Biochemist: The target is a thioesterase from Prosthecochloris.

Target sequence: MSSVADIPINKHLGITYREGTQSLHLPDDCRIRNYFGGVSFCAQFTLAEAASAQYLFDRLGMDLETDIPTLRNAVTKFHKPTEGESVAKLISLEHLFGEFQRILDDRRKIVTTAHVVVVSEAGVKALEAEFTWLVLRKENL

Starting antibody Fv: VH: QVKLVESGGGVVQPGRSLRLSCEASGFTSSSSILHWVRQAPGKGLEWVAVIWIHRNIIYYADSVKGRFTISRDNSKNTVFMQMDSLRAEDTAVYYCHRLDYTSDDYYYYWGQGTLVTVSS VL: DIQMTQSPSTLSASVGDRVTITCRASQSVISFLAWYQQKAGKAPKLLIYKADILQSGVPSRFSGSGSETDFTLTISSLQPDDVATYYCQQYVNPSLTFGQGTKVEIK

Predicted complex (target, then binder):
Amino acid sequence: MSSVADIPINKHLGITYREGTQSLHLPDDCRIRNYFGGVSFCAQFTLAEAASAQYLFDRLGMDLETDIPTLRNAVTKFHKPTEGESVAKLISLEHLFGEFQRILDDRRKIVTTAHVVVVSEAGVKALEAEFTWLVLRKENL
Amino acid sequence: QVKLVESGGGVVQPGRSLRLSCEASGFTSSSSILHWVRQAPGKGLEWVAVIWIHRNIIYYADSVKGRFTISRDNSKNTVFMQMDSLRAEDTAVYYCHRLDYTSDDYYYYWGQGTLVTVSS
Amino acid sequence: DIQMTQSPSTLSASVGDRVTITCRASQSVISFLAWYQQKAGKAPKLLIYKADILQSGVPSRFSGSGSETDFTLTISSLQPDDVATYYCQQYVNPSLTFGQGTKVEIK
Repeated sequence: MSSVADIPINKHLGITYREGTQSLHLPDDCRIRNYFGGVSFCAQFTLAEAASAQYLFDRLGMDLETDIPTLRNAVTKFHKPTEGESVAKLISLEHLFGEFQRILDDRRKIVTTAHVVVVSEAGVKALEAEFTWLVLRKENL
Repeated sequence: QVKLVESGGGVVQPGRSLRLSCEASGFTSSSSILHWVRQAPGKGLEWVAVIWIHRNIIYYADSVKGRFTISRDNSKNTVFMQMDSLRAEDTAVYYCHRLDYTSDDYYYYWGQGTLVTVSS
Repeated sequence: DIQMTQSPSTLSASVGDRVTITCRASQSVISFLAWYQQKAGKAPKLLIYKADILQSGVPSRFSGSGSETDFTLTISSLQPDDVATYYCQQYVNPSLTFGQGTKVEIK
């Protein structure tokens, strides 16, 4: 798996990962529109959740060979309906790479929070969310 | 006293290899992130690679990927960088650099550097 | 890798002048940005971390600001001791990328 975009639900929604910007994108597709023609907040929430997981890999060095991530909590604010492509952007991280790896090595578990915003191509904020992950180091290590 | 000492620099021809060492002392064993950073003569700082020593989690800059390899000794006090297929543009002073931080504190350490010259 | 672009490449100013150096990241680094000062023949010295926190022992004429992709280092009143090259550096990723540097000179 090269990114969280390869996870079946994310792939089904058409979520793609752009390595150059380390960002996830959700296309505006008829399958994910609401009754009013805007992009569904559920699809955009899925984009935000996927991005929060991708940041564990990209920023913190989480590795599924050694680590087990579990989403524990999400707090979301929904803003304006949007049209067109959506992109997730990282607003804040609780931990950085060295800190994350040290805690995980020492305690074999860490709880960490990422703040994500989803914006349209026009720059309109669709939602923002805080995702709290539990990451466990596998026992065989 | 916290100390980083690089060694292994020298003059070599293009296509040859060198192995750099960084010996760390005065650090706790639980705090073991280490970077290599280089600076070509008259040029800026360029990040080269990082290792999280405890689990050999390693990242390389695109400019050196596939040619440079980081490793560590069993004591985890010394980190090595094997530099293969050296090119003229690899000429630089190579620093080992350690960056320790928490949400509230930021600690940084630089070695003195070791010069690598790649020329015909 | 996150590209860091500094401006200007070279800056000439008089003692007492206010000096501003900018740094732009190719993607958000949130606030995990450091500023280093490097004098000829020396290892870099940390000035500012987390975008705006002054390192202990650094003169108060240095300050930092910005977030996400756009950051600024300011020297409120340039002194002769400030002649150096200045680098921004992101640390949000395991890979630590630097700006290309800004050389500050006295007129």

Structural biologist: All structures and outcomes here are computed predictions, and none has been confirmed by experiment.

Biochemist: Numbering each chain sequentially, the first step is heavy-chain R55D with light-chain Y91K/V92Y. What happens?

Structural biologist: It is expected to hurt greatly, so the starting design stays. Heavy-chain R55, in CDR-H2, forms a salt bridge with target D105, which aspartate would probably repel. In CDR-L3, light-chain Y91 and V92 lie against target L96 and R59, respectively. The variant cannot be placed reliably, so its contacts are unknown.

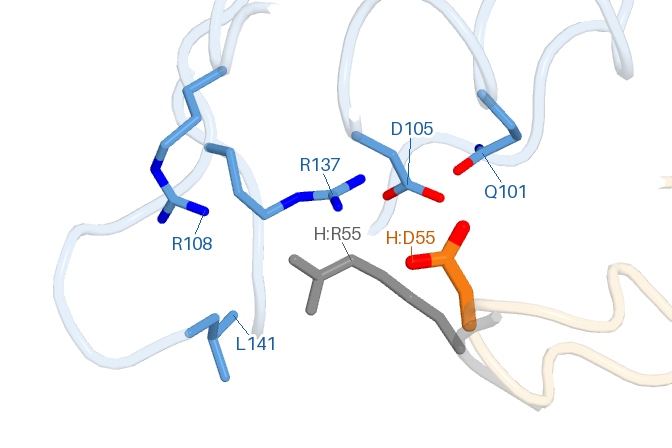
Heavy-chain R55D, overlaid on the earlier pose near target D105, R108 and R137, with the old side chain gray, the new one orange and target residues blue. Here and below, any dashes link polar atoms that lie close in one sampled model; the description keeps to bonds found in a majority of the models.

Biochemist: What about heavy-chain I57K with light-chain D52S/N93S?

Structural biologist: The modelled interface improves, making this the best design so far. Heavy-chain K57 keeps isoleucine's contacts with target F97 and Q101, while adding a salt bridge to target D63 and a hydrogen bond to the G61 backbone. Lysine's hydrocarbon stem and charged tip plausibly suit this mixed surface, though its effect is not isolated. Light-chain N93S gives up hydrogen bonds to target Q22 and R59, and light-chain position 52 has no lasting contact either way.

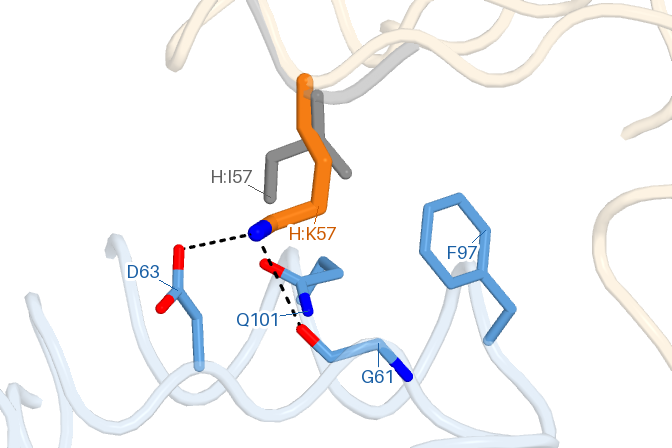
Heavy-chain I57K with target G61, D63, F97 and Q101.

Biochemist: From there, heavy-chain I53L with light-chain I30A/F32G?

Structural biologist: That is far less likely to bind, by the model, and is dropped. In CDR-L1, light-chain I30 covers target L90 through L93, and light-chain F32 meets target L96. Shrinking both may remove too much hydrophobic surface, although no dependable structure emerges. Heavy-chain I53 has no consistent contact to lose.

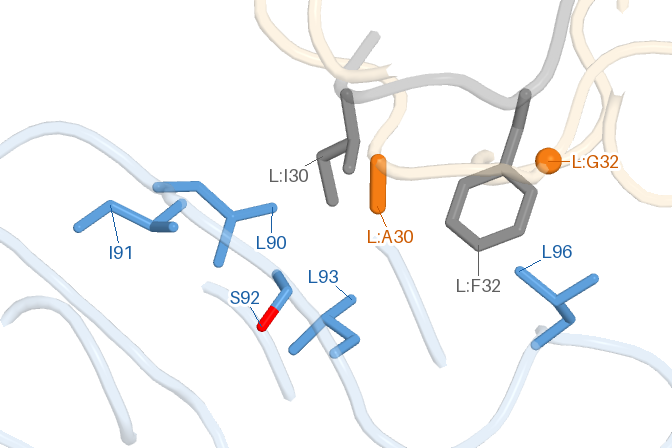
Light-chain I30A/F32G with target L90 through L93 and L96.

Biochemist: And heavy-chain I33L/W52Q/T102P?

Structural biologist: This step is predicted to be damaging and is not kept. Heavy-chain W52 rests on target F97, Q101, R102 and D105, hydrogen bonding to the last, whereas glutamine here only grazes that helix. Heavy-chain L33 preserves contact with target F97 and G98, but heavy-chain P102 loses threonine's faint contacts, and heavy-chain K57 leaves target Q101. Looser packing along the helix may be the cost.

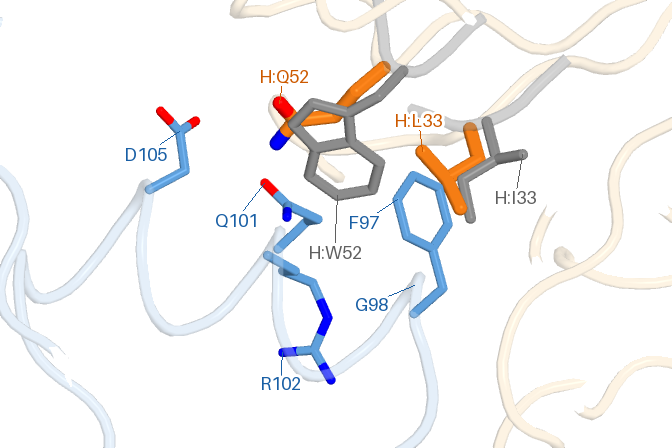
Heavy-chain I33L/W52Q with target F97, G98, Q101, R102 and D105.

Biochemist: How does heavy-chain W52Q/H54K with light-chain I30A fare?

Structural biologist: It is predicted to be advantageous and becomes the best design so far. This time heavy-chain Q52 sits against target F97 and Q101 and hydrogen bonds to D105. Heavy-chain K54 presses on that same aspartate, which histidine only brushes, so its positive charge may help. Light-chain A30 retains only target L90, which light-chain S28 now also contacts. Both W52Q and I30A appear in earlier rejected steps, so the accompanying mutations evidently matter.

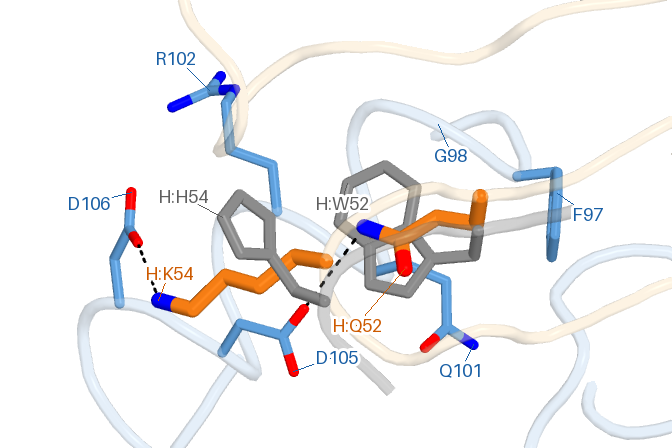
Heavy-chain W52Q/H54K with target F97, Q101 and D105.

Biochemist: What follows from heavy-chain K54H with light-chain A30L/Y91I?

Structural biologist: The modelled interface deteriorates sharply, and the mutations are discarded. Light-chain L30 reaches more of the target strand, and light-chain I91 still meets target L96. However, although heavy-chain H54 stays against target D105, heavy-chain R55 loses its salt bridge there, and heavy-chain Q52 and K57 lose target F97 and G61, respectively. Those CDR-H2 losses may outweigh the added packing.

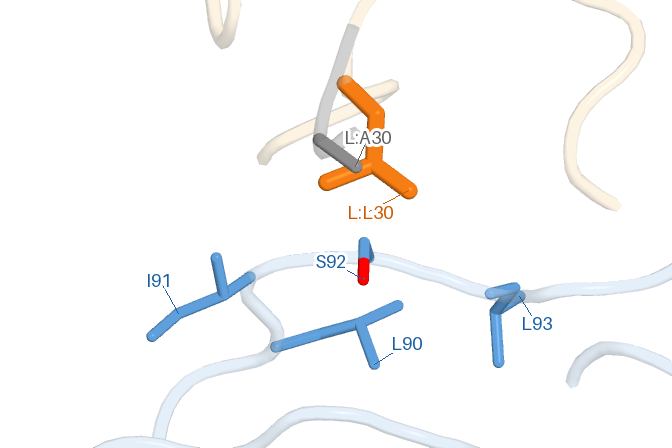
Light-chain A30L with target L90, I91, S92 and L93.

Biochemist: Heavy-chain T102Y with light-chain A30S/V92F?

Structural biologist: These are expected to hurt badly and are set aside. Beforehand, heavy-chain T102 contacts target E99, while light-chain A30 and V92 contact target L90 and R59. The aromatic rings might crowd sites suited to smaller residues, but there is no trustworthy pose to check.

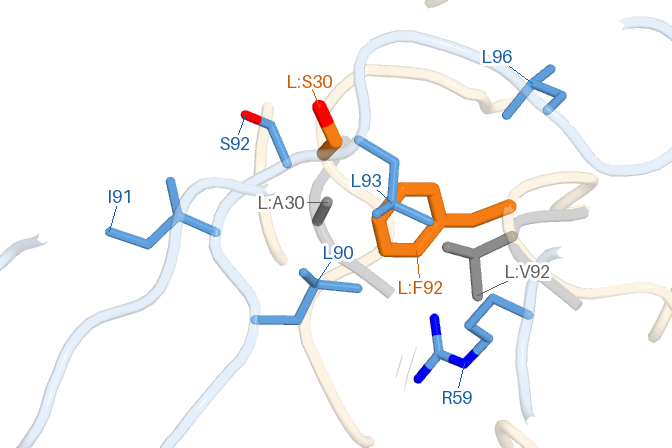
Light-chain A30S/V92F with target R59, L90 and L96.

Biochemist: What do heavy-chain Y59E/S103T and light-chain Y91Q do?

Structural biologist: By the model, binding becomes much less likely, so nothing carries forward. Heavy-chain Y59E abandons target F97, and light-chain Y91Q leaves only a glancing contact with target L96. Polar replacements probably cover these hydrophobic residues poorly. Heavy-chain S103T exchanges a hydrogen bond to the target E94 backbone for a slight touch on E99, and target D105 loses its bonds to heavy-chain Q52 and R55.

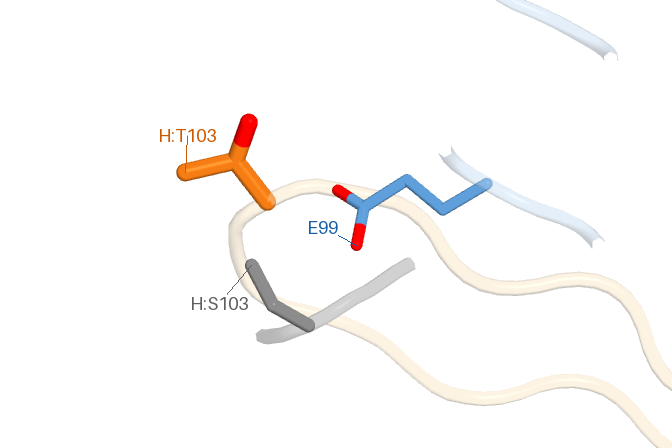
Heavy-chain S103T near target E99, with the old binder overlaid on the new pose.

Biochemist: And heavy-chain I33L/T102Y with light-chain A30S?

Structural biologist: The combination is predicted to be very damaging and is rejected. Heavy-chain Y102 adds target R102 to the existing E99 contact, but heavy-chain L33 loses target G98, and light-chain S30 slips off target L90. Heavy-chain Q52 and K57 both leave target F97, suggesting that one added contact cannot make up for uncovering this ring.

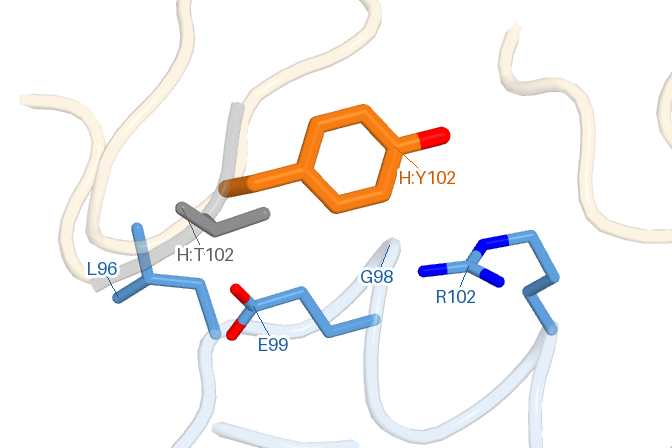
Heavy-chain T102Y with target L96, G98, E99 and R102.

Biochemist: How about light-chain A30S/Y91Q/V92F?

Structural biologist: It is expected to hurt severely, leaving the best design so far unchanged. The original residues meet target L90, L96 and R59, respectively, and the variant has no reliable placement. Lost nonpolar contact and extra bulk are both possible causes, but none of these mutations is tested alone.

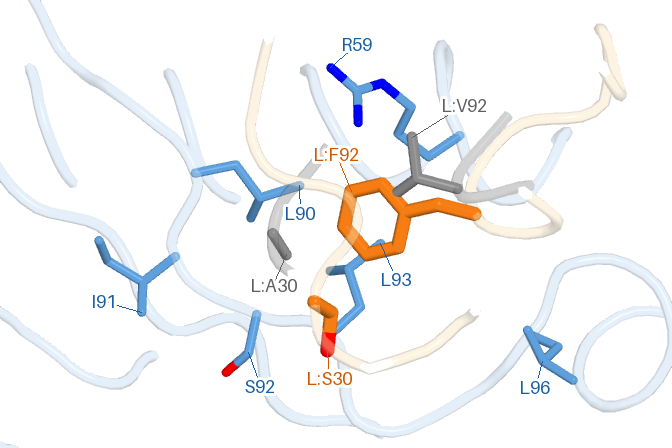
Light-chain A30S/V92F beside target R59, L90 through L93 and L96.

Biochemist: What is the effect of heavy-chain Q52R/K54D/T102I?

Structural biologist: The model makes this far less likely to bind, and it is dropped. Heavy-chain Q52 and K54 both engage target D105. Aspartate would put like charges together, and arginine may be too long to replace glutamine. Isoleucine also removes a hydroxyl near target E99. These remain inferences, since the complex is too uncertain to read.

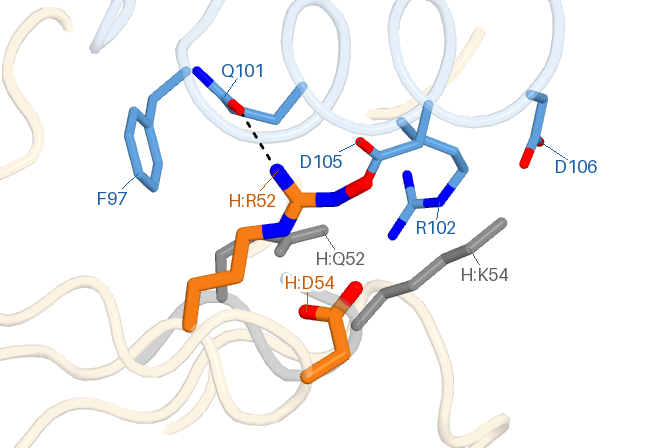
Heavy-chain Q52R/K54D with target F97, Q101, R102, D105 and D106.

Biochemist: Light-chain Q27Y/Y91W/V92W?

Structural biologist: The modelled interface deteriorates greatly, so these are not adopted. Light-chain Q27 hydrogen bonds to target R59 and the T21 backbone, an arrangement tyrosine is unlikely to reproduce. Adjacent tryptophans may also overfill the space by target L96 and R59, though no clear binding geometry is predicted.

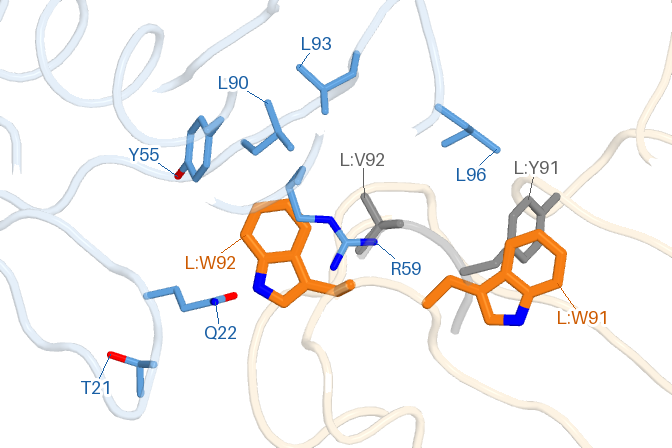
Light-chain Y91W/V92W with target Y55, R59, L93 and L96.

Biochemist: What about heavy-chain R55P/Y59L with light-chain F32T?

Structural biologist: That is predicted to be highly damaging and is discarded. Proline cannot supply the salt bridge to target D105, and it may distort CDR-H2. The other mutations remove aromatic partners of target F97 and L96. Where the variant would sit is unresolved.

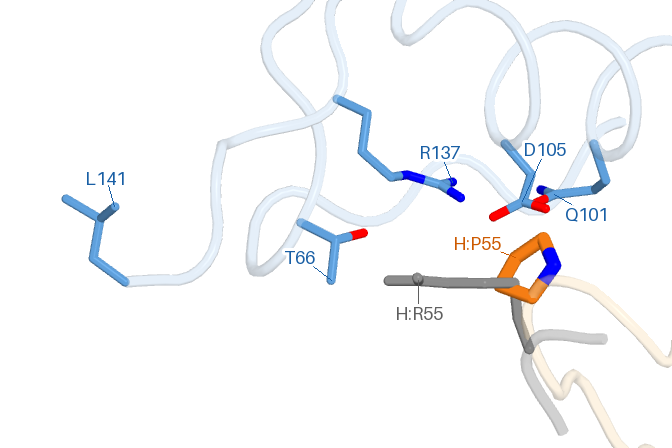
Heavy-chain R55P with target Q101, D105 and R137.

Biochemist: And heavy-chain S31R/Y101W/S103L?

Structural biologist: This step is expected to hurt a great deal and is not retained. Heavy-chain S31 lies against target R102, where another arginine could be repelled. In CDR-H3, heavy-chain Y101 contacts target L96, and heavy-chain S103 hydrogen bonds to the target E94 backbone. Larger residues may not fit there, but the model offers no firm arrangement.

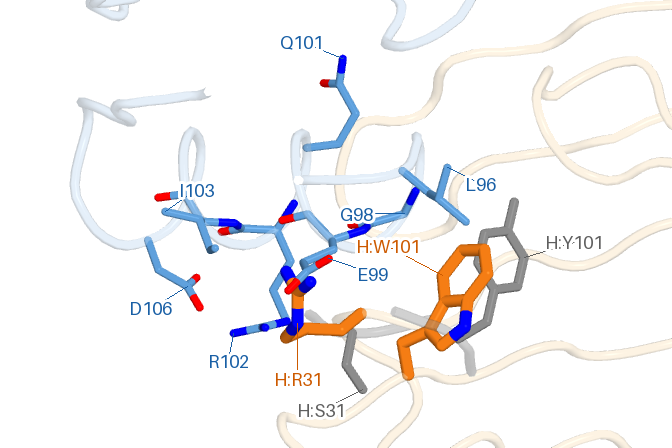
Heavy-chain S31R/Y101W, overlaid on the earlier pose near target L96, E99 and R102.

Biochemist: How does heavy-chain S30E/Y59A with light-chain Y91I compare?

Structural biologist: It is much less likely to bind, by the model, so the best design so far stands. Heavy-chain A59 cannot reach target F97, and heavy-chain E30 loses serine's marginal contacts. Light-chain I91 still meets target L96. As in the step containing heavy-chain Y59E, bonds to target D105 and G61 disappear, so the tyrosine may help position CDR-H2. Both steps also alter light-chain Y91, however.

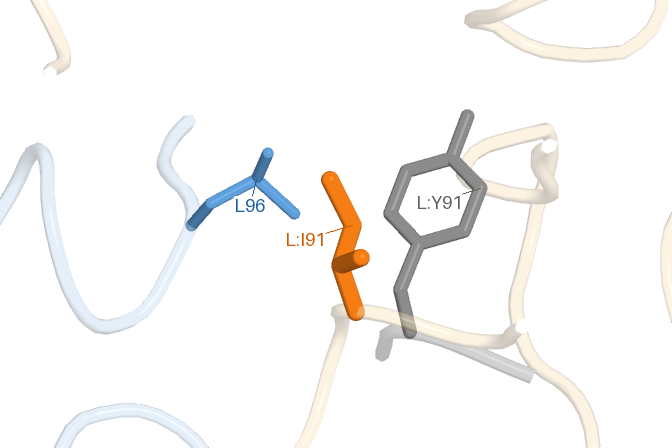
Light-chain Y91I with target L96.

Biochemist: What happens with heavy-chain I33D/T102D/S103D?

Structural biologist: The modelled interface deteriorates drastically, and the mutations are rejected. Heavy-chain I33, in CDR-H1, covers target F97 and G98, where burying a charge would probably be costly. The other aspartates could be repelled by target E99 and E94, although no credible pose shows this.

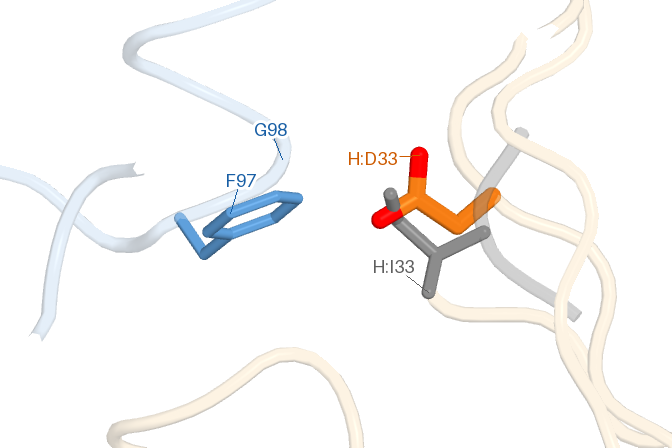
Heavy-chain I33D with target F97 and G98.

Biochemist: Which design is best overall?

Structural biologist: The one from step five, carrying heavy-chain W52Q/H54K/I57K and light-chain I30A/D52S/N93S. Its interface is confidently predicted, and by the model it is far more likely to bind than the starting design.

Final sequence: VH: QVKLVESGGGVVQPGRSLRLSCEASGFTSSSSILHWVRQAPGKGLEWVAVIQIKRNKIYYADSVKGRFTISRDNSKNTVFMQMDSLRAEDTAVYYCHRLDYTSDDYYYYWGQGTLVTVSS VL: DIQMTQSPSTLSASVGDRVTITCRASQSVASFLAWYQQKAGKAPKLLIYKASILQSGVPSRFSGSGSETDFTLTISSLQPDDVATYYCQQYVSPSLTFGQGTKVEIK

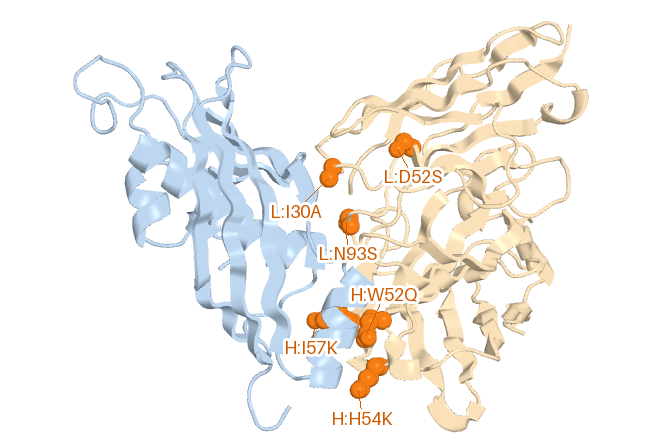
The whole final complex, with the target pale blue, the binder pale orange and side chains that differ from the start as orange spheres.

Biochemist: So what does this target want from a binder?

Structural biologist: The predictions favor hydrophobic cover for target L96 and F97. Heavy-chain Y101 and light-chain F32 and Y91 supply aromatic rings around the leucine, while heavy-chain I33 and Y59 and light-chain P94 meet the phenylalanine.

Around that core, they favor positive charges and hydrogen bond donors: heavy-chain K57 for target D63 and G61, heavy-chain Q52, K54 and R55 for target D105, and light-chain Q27 for target T21 and R59. Compact residues appear sufficient at light-chain 30 and 92 and heavy-chain 31, 102 and 103.

They disfavor acidic residues facing the target's carboxylates or F97, removing the core aromatic rings, and enlarging light-chain V92. Because the mutations come in groups, each preference at a single position remains an inference.